# Mutating a minibinder against a Bacillales acyl-CoA thioesterase

The target was an acyl-CoA thioesterase from Bacillales.

Target sequence: MAYSETTIEVRYAETDQMGVVYHANYLAWLEIGRKNFMDDLHLSYYEMEQEGYFMPVLDVSLHYVSPLRYGQNAVVRTWLKGYDGIRTIYGYEVRIEKTGHIALIGETKHACVRKDNFKPVAMRRVLKKWDNKYQELIKAGSEG

Starting minibinder: DDDDDDDDDEELRKILDKLIKKANSDDWEILLEFIELAIINFDKLTPKEKKAFFEVKRKFDKALDEEYDQ

Predicted complex (target, then binder):
Amino acid sequence: MAYSETTIEVRYAETDQMGVVYHANYLAWLEIGRKNFMDDLHLSYYEMEQEGYFMPVLDVSLHYVSPLRYGQNAVVRTWLKGYDGIRTIYGYEVRIEKTGHIALIGETKHACVRKDNFKPVAMRRVLKKWDNKYQELIKAGSEG
Amino acid sequence: DDDDDDDDDEELRKILDKLIKKANSDDWEILLEFIELAIINFDKLTPKEKKAFFEVKRKFDKALDEEYDQ
């Protein structure tokens, strides 16, 4: 299964008074991982927006396994977990860099919308480059 | 010990209430704004707000299913 990894240094502003990462900050880290995953495939969010579309998050599922703290680095692993031409699902695994222990397992669900009115549209119809690559990735994963 | 968070929670309540009242329309921008804010603040949502969040997601799921059938 193809994936990208992104290393993030935990910033002081991202932690509570005990030095533990606020849960909401994981969403920003997942977004960075998602962007890098697309960039590694030569499929940028910027290019998608230039073509007239957004790819908003419609659902998030996070399972917190252990805390991350100020002074640690996080490794965000991102992959394409599901795609059916309309809905896109990314998978995530966040590990503490030094120990390799899992801090979080996550999933985000997305759909394509028109930039001008935010109406849902099928990626397979309007973003052929993305559709072709994601169909390729899902097929390769299922043939394993 | 979370006095600053209480003020932020009050403002969050006001913003979400406005979005929930508008969410009965098919204004996709309003629905997405609500979804995004609810996702970011999920740990702070009341049960009523969580219920509204899942109902808005269901509206999106219905629209996506209609796109899938085309």

Every structure and binding outcome here is a computed prediction, with no experimental measurement behind it.

## Round 1: L32A and Y68P

L32A with Y68P gave a large predicted loss against the starting design, which remained the template. Binder Leu32 had lain against target Pro56, Val113 and Phe118, whereas alanine reached only Phe118. Binder Tyr68 had contacted target Asp84 and Ile86 and made a backbone hydrogen bond to Arg124; proline merely grazed Arg125. Either loss could have been costly.

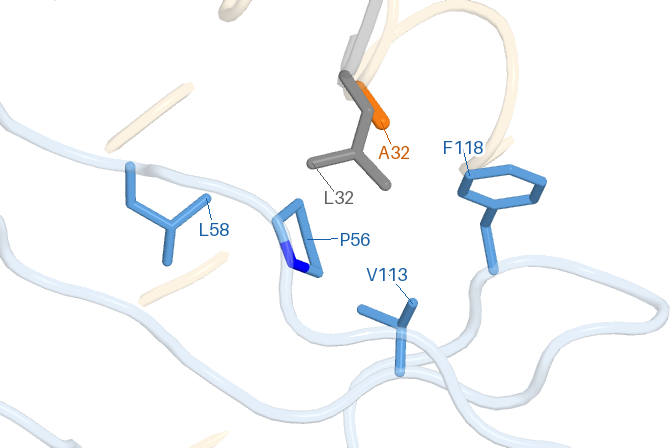
L32A near target Pro56, Val113 and Phe118, with the old side chain gray, the new one orange and target residues blue. Dashes in these pictures mark polar contacts in a single prediction; the text goes by what most predictions agree on, which may be fewer bonds.

## Round 2: L64I and Y68M

L64I and Y68M left the ranking essentially unchanged and were not kept. Like leucine, binder Ile64 touched target Ile86, Arg87, Ala111 and Pro120, while binder Met68 preserved the tyrosine's contacts. Both positions appeared to tolerate another sizeable hydrophobic side chain.

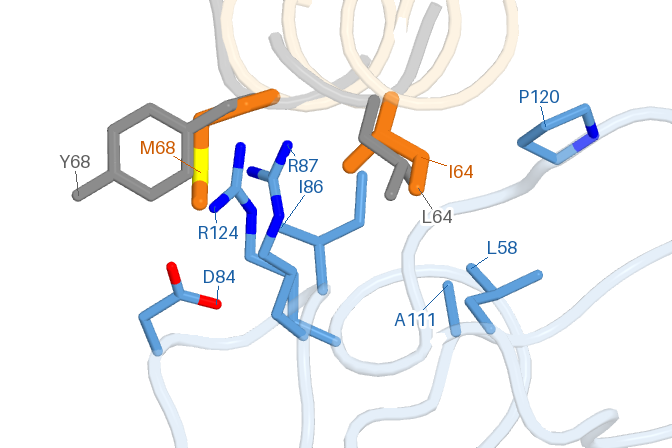
L64I and Y68M among target Asp84, Ile86, Arg87, Ala111, Pro120 and Arg124.

## Round 3: E29Q and L64A

The variant carrying E29Q and L64A ranked worse and was dropped. Binder Gln29 still rested on target Phe118, but binder Ala64 only brushed target Ile86 and Pro120. Lost hydrophobic burial was the likelier cause, although removing the charge at position 29 may have contributed.

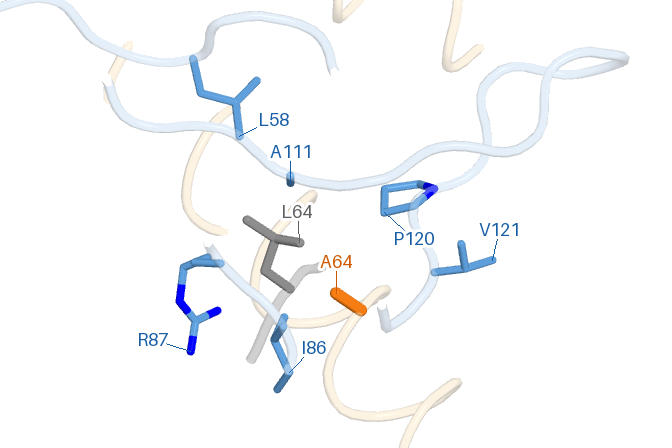
L64A facing target Ile86, Arg87, Ala111 and Pro120.

## Round 4: A63P and E67D

A63P and E67D were computed to be strongly unfavorable, so the template stood. The variant could not be placed reliably on the target. In the template, binder Ala63 touched target Pro120, and binder Glu67 formed a salt bridge with target Arg125. Proline, lacking a backbone NH, may have disrupted the third helix, and the shorter aspartate may have fallen short of the arginine.

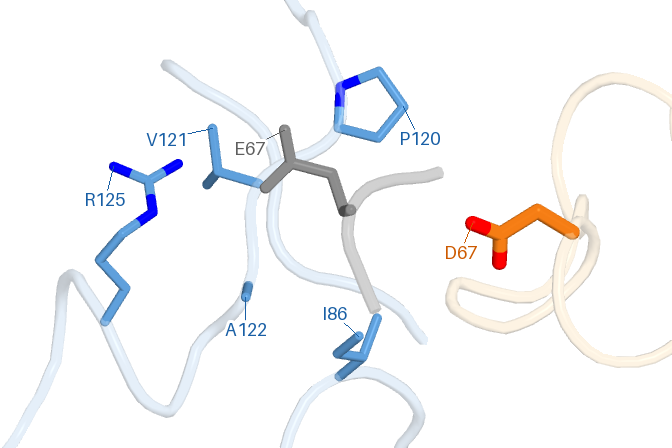
E67D laid onto the template's pose, near target Pro120, Val121, Ala122 and Arg125.

## Round 5: D17R and Y68I

D17R plus Y68I made no appreciable difference to predicted binding and was set aside. Binder position 17, in the first helix, had no lasting target contact with either residue. Binder Ile68 kept only the contact with target Ile86, suggesting that covering this hydrophobic residue mattered more than the tyrosine's other interactions.

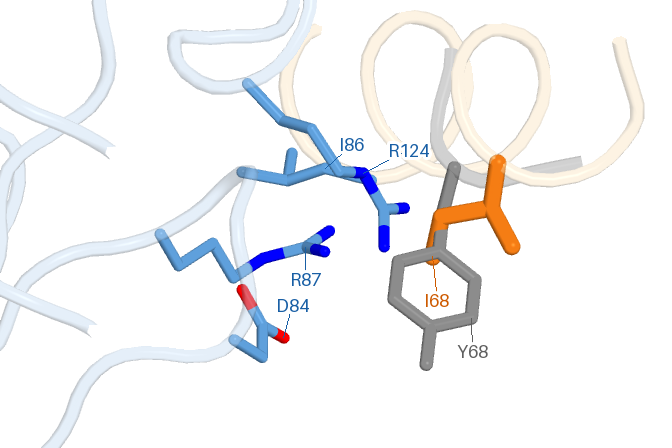
Y68I beside target Asp84, Ile86, Arg87 and Arg124.

## Round 6: W28I and K57I

With W28I and K57I came a large predicted loss, and neither was retained. No trustworthy binding arrangement emerged. Binder Trp28 had covered the target loop at Phe118, Lys119 and Pro120, and binder Lys57 had paired with target Asp59. Isoleucine offered neither a broad ring nor a positive charge, so both sites may have suffered.

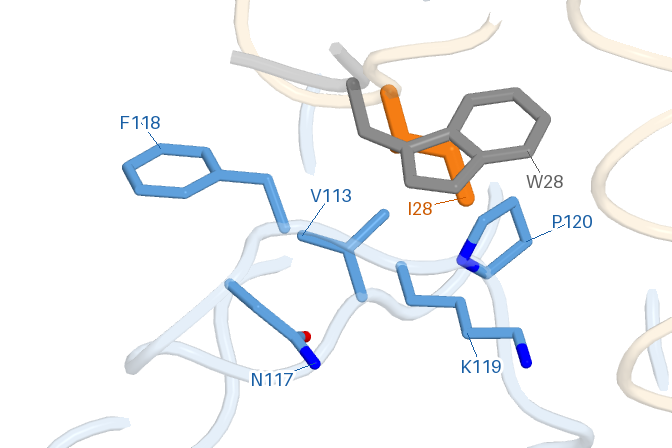
W28I superimposed on the template's pose, by target Phe118, Lys119 and Pro120.

## Round 7: W28F and F60M

W28F and F60M produced a predicted gain, and this variant became the template. Binder Phe28 met the same target loop residues as tryptophan had. Binder Met60 only skimmed target Leu58 and Pro120, where phenylalanine had sat firmly. Nearby, binder Glu67 gained contact with target Ile86 but lost its hydrogen bond to the Ala122 backbone. These contacts did not readily explain the gain.

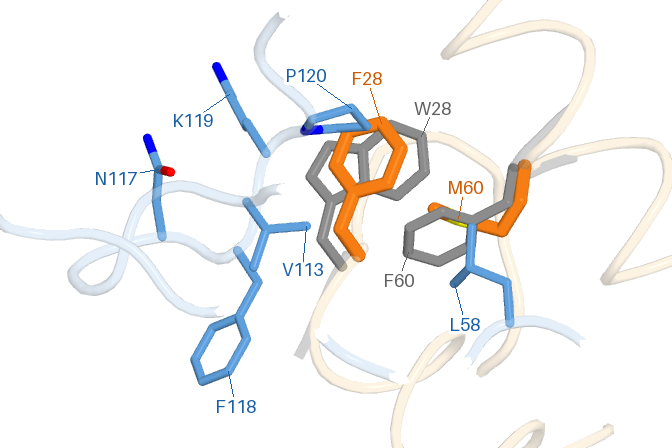
W28F and F60M with target Leu58, Phe118, Lys119 and Pro120.

## Round 8: L64W and E67L

L64W with E67L ranked about level with the template, which was retained. Binder Trp64 lost target Arg87 but extended to Leu58, Cys112 and Val113, hydrogen bonding to the Cys112 backbone. Binder Leu67 lay along target Pro120, Val121 and Ala122 but gave up the Arg125 salt bridge. Extra burial may have offset the lost charge pair.

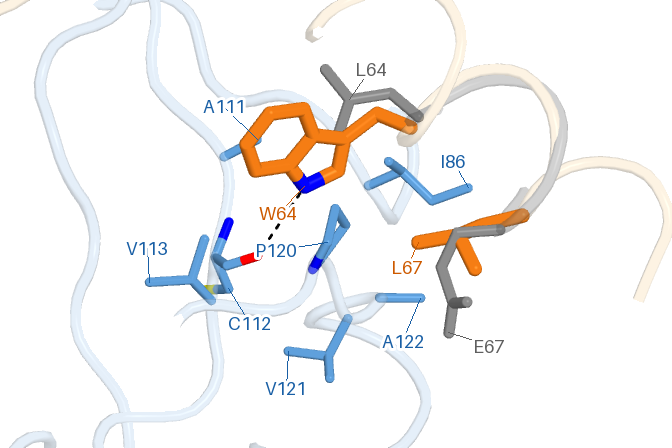
L64W and E67L against target Ile86, Cys112, Val113, Pro120 and Ala122.

## Round 9: F28W and D61N

F28W and D61N made a poorer predicted binder and were discarded. The restored binder Trp28 touched the same target loop as phenylalanine. Binder Asn61 still hydrogen bonded to target Arg87, but being neutral, it could not keep the aspartate's salt bridge. That loss, the larger ring or both could have been responsible.

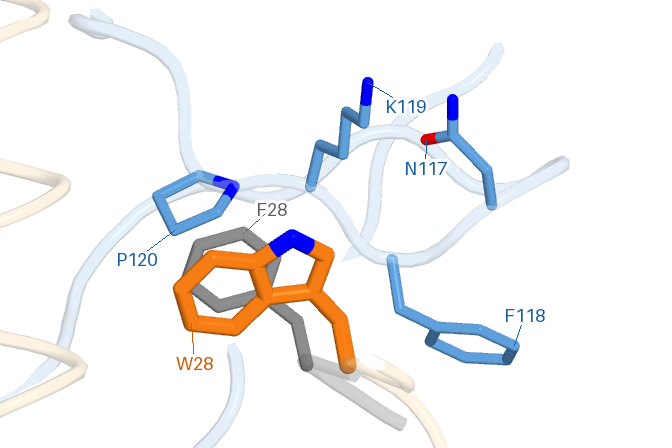
F28W next to target Asn117, Phe118, Lys119 and Pro120.

## Round 10: D61P and Y68E

D61P and Y68E were predicted to destabilize the complex severely, leaving the template in place. The variant had no dependable pose. Proline at binder position 61 removed a partner of target Arg87 and probably strained the helix. Binder Glu68 would also have brought negative charge to the spot where tyrosine met target Asp84.

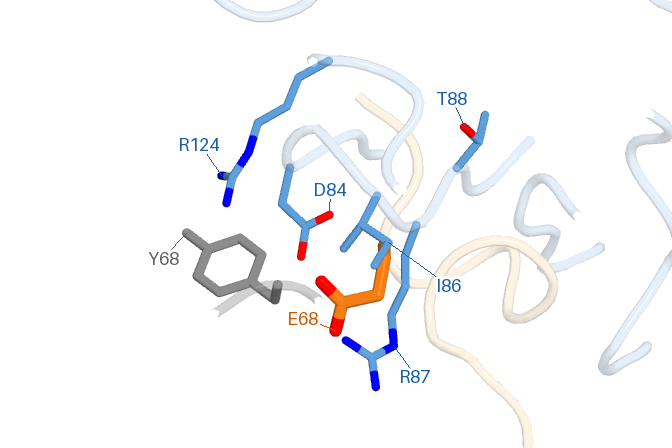
Y68E laid onto the template's pose, near target Asp84, Ile86, Arg87 and Arg124.

## Round 11: L64N and Y68F

The pair L64N and Y68F ranked far worse and was not adopted. How this variant would sit on the target remained uncertain. Binder Phe68 lacked only the tyrosine's hydroxyl, which methionine and isoleucine had also lacked without apparent cost. Suspicion therefore fell on binder Asn64, a polar amide replacing leucine against target Ile86, Ala111 and Pro120.

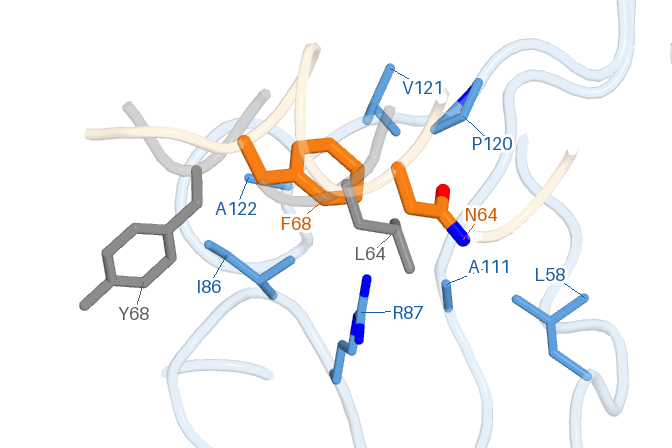
Y68F and L64N with target Ile86, Arg87, Ala111 and Pro120.

## Round 12: F28W and P47K

F28W and P47K were computed to be unfavorable, and the template was unchanged. Binder position 47 stayed clear of the target, while binder Trp28 again covered target Phe118, Lys119 and Pro120. Together with round 9, this suggested that phenylalanine suited the loop better, although F28W was never tested alone and the contacts gave no clear reason.

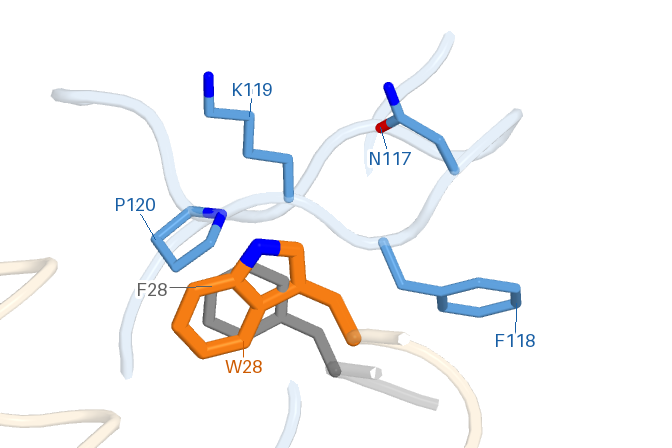
F28W alongside target Phe118, Lys119 and Pro120.

## Round 13: D43S and K57W

A large predicted loss followed D43S and K57W, so both were abandoned. Binder Asp43 had only a glancing contact with target His23, which serine lost. Binder Trp57 leaned on target Leu58 and Asp59 but could not replace the lysine's salt bridge. Covering the Asp59 carboxylate without a good polar partner was probably costly.

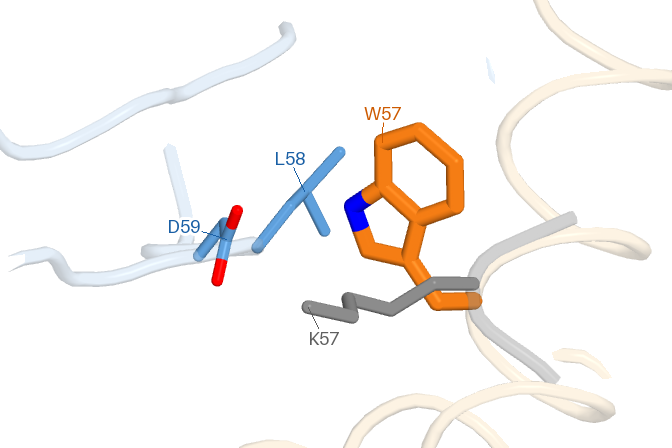
K57W against target Leu58 and Asp59.

## Round 14: R13K and E29A

R13K with E29A ranked worse and was not carried forward. Binder position 13 did not engage the target, and binder Ala29 still touched target Phe118, so the contacts left the result largely unexplained. Glutamate's length or charge may have helped, consistent with round 3.

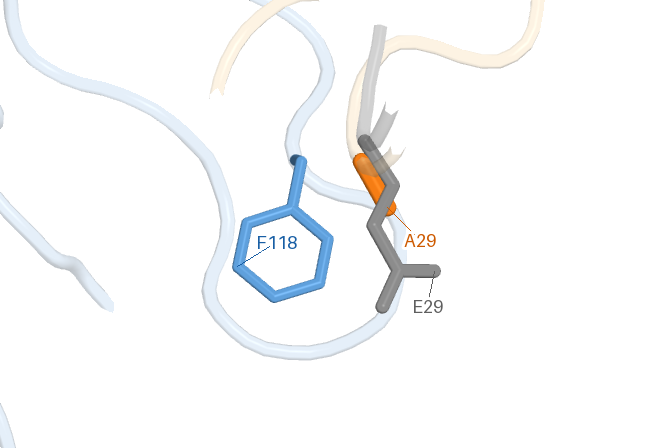
E29A beside target Phe118.

## Round 15: F28L and E29T

F28L and E29T yielded a much poorer predicted binder, and the template held. Binder Leu28 kept target Phe118 and Lys119 but lost Pro120, while binder Thr29 stayed on Phe118. Binder Leu64 also slipped off target Ile86. Aromatic rings stack well against proline, which may explain part of the loss, and threonine is also less suited to a helix than glutamate.

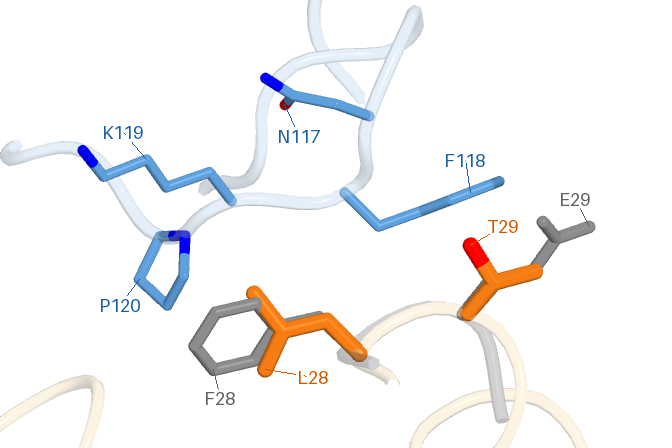
F28L and E29T at target Phe118, Lys119 and Pro120.

## Round 16: L32A and Y68E

Combining L32A and Y68E was predicted to destabilize the complex greatly, and neither was kept. Binder Ala32 again lost target Pro56 and Val113. Binder Glu68 stayed on target Ile86 and formed a salt bridge with Arg87, but it lost Arg124 and sat close to the like-charged Asp84. The new charge pair apparently could not compensate.

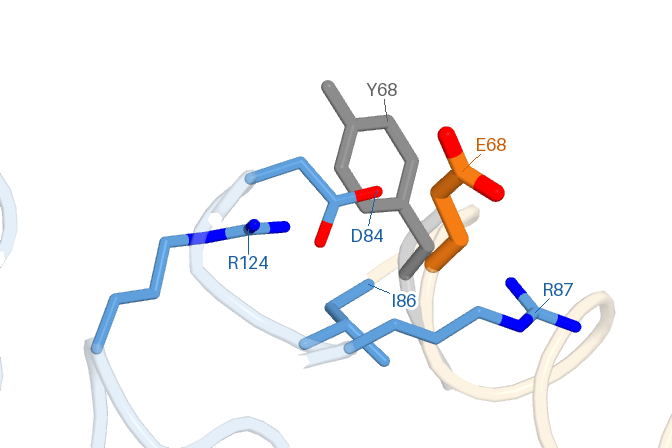
Y68E among target Asp84, Ile86, Arg87 and Arg124.

## Round 17: K57Q and D61E

K57Q and D61E were predicted to stabilize the complex, and both entered the template. Binder Gln57 traded the lysine's salt bridge for hydrogen bonds to target Asp59 and the Leu58 backbone. Binder Glu61, one methylene longer than aspartate, kept target Arg87 and added a salt bridge to Lys109. Both fitted the polar groups on this side of the site, and their contributions could not be separated.

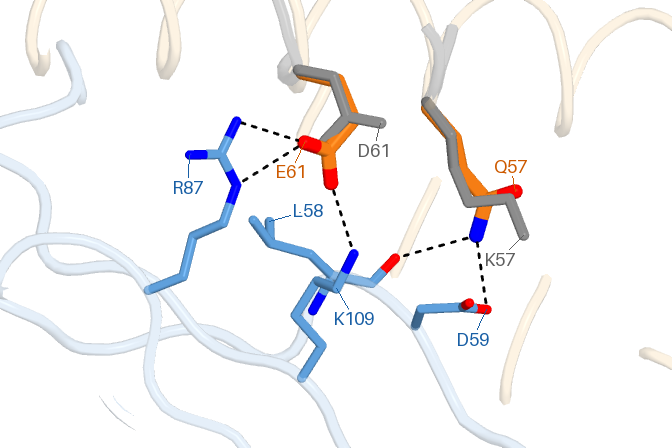
D61E and K57Q with target Leu58, Asp59, Arg87 and Lys109.

## Round 18: D2G and K44L

D2G and K44L ranked far worse, so the template stayed. Neither binder position held a persistent target contact before or after mutation. Even so, binder Glu61 lost its salt bridge to target Lys109, and binder Glu67 and Tyr68 loosened from target Arg125 and Arg124. The effect seemed indirect, and its cause was unclear.

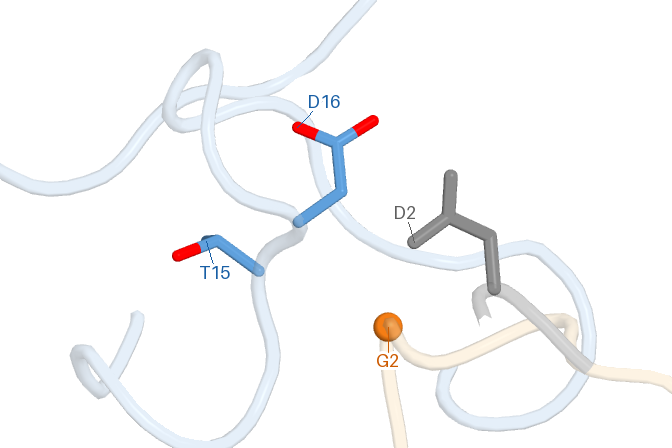
D2G near target Thr15 and Asp16, with the old binder laid onto the new pose.

## Round 19: L64G and Y68E

L64G with Y68E was computed to be highly unfavorable and was dropped. No credible pose was found. Glycine at binder position 64 removed the side chain that met target Ile86, Ala111 and Pro120, and it probably weakened the helix. Binder Glu68 again risked repulsion from target Asp84.

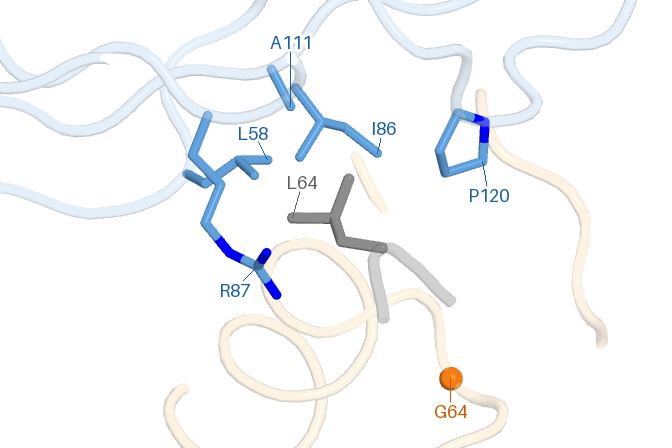
L64G overlaid on the template's pose, facing target Ile86, Arg87, Ala111 and Pro120.

## The final design

The best design came from round 17 and carried W28F, K57Q, F60M and D61E. It ranked far better than the start, and its interface was predicted with confidence.

Final sequence: DDDDDDDDDEELRKILDKLIKKANSDDFEILLEFIELAIINFDKLTPKEKKAFFEVQRKMEKALDEEYDQ

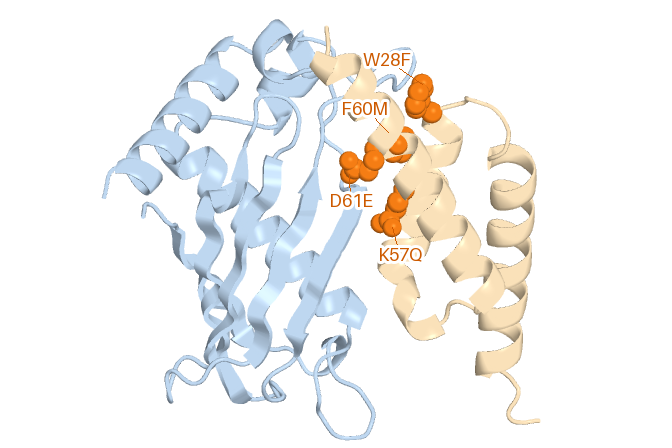
The whole final complex, with the target pale blue, the binder pale orange and the side chains that differ from the start as orange spheres.

## What this target wants from a binder

The predictions favored hydrophobic contacts from the binder's second and third helices. Binder position 28 did best with phenylalanine against target Phe118, Lys119 and Pro120, and position 32 with leucine reaching Pro56 and Val113. Binder Ile35 and Ile39, never varied, covered the target from Val57 to Val60. Binder position 64 accepted leucine, isoleucine or tryptophan near target Ile86 and Ala111, while position 68 accepted tyrosine, methionine or isoleucine over Ile86.

Around these contacts, the predictions favored matched polar groups: binder Gln57 at target Asp59 and Leu58, and binder Glu61 between target Arg87 and Lys109. Binder Asp65 and Glu67 paired with target Arg87 and Arg125, and every variant that replaced binder Glu29 ranked worse.

Since mutations always came in pairs, the cautions are inferences. On the binder, the predictions argued against aliphatic residues at 28, alanine at 32, hydrophobic residues at 57, small or polar residues at 64, glutamate at 68 beside target Asp84, and new prolines in the contacting part of the third helix.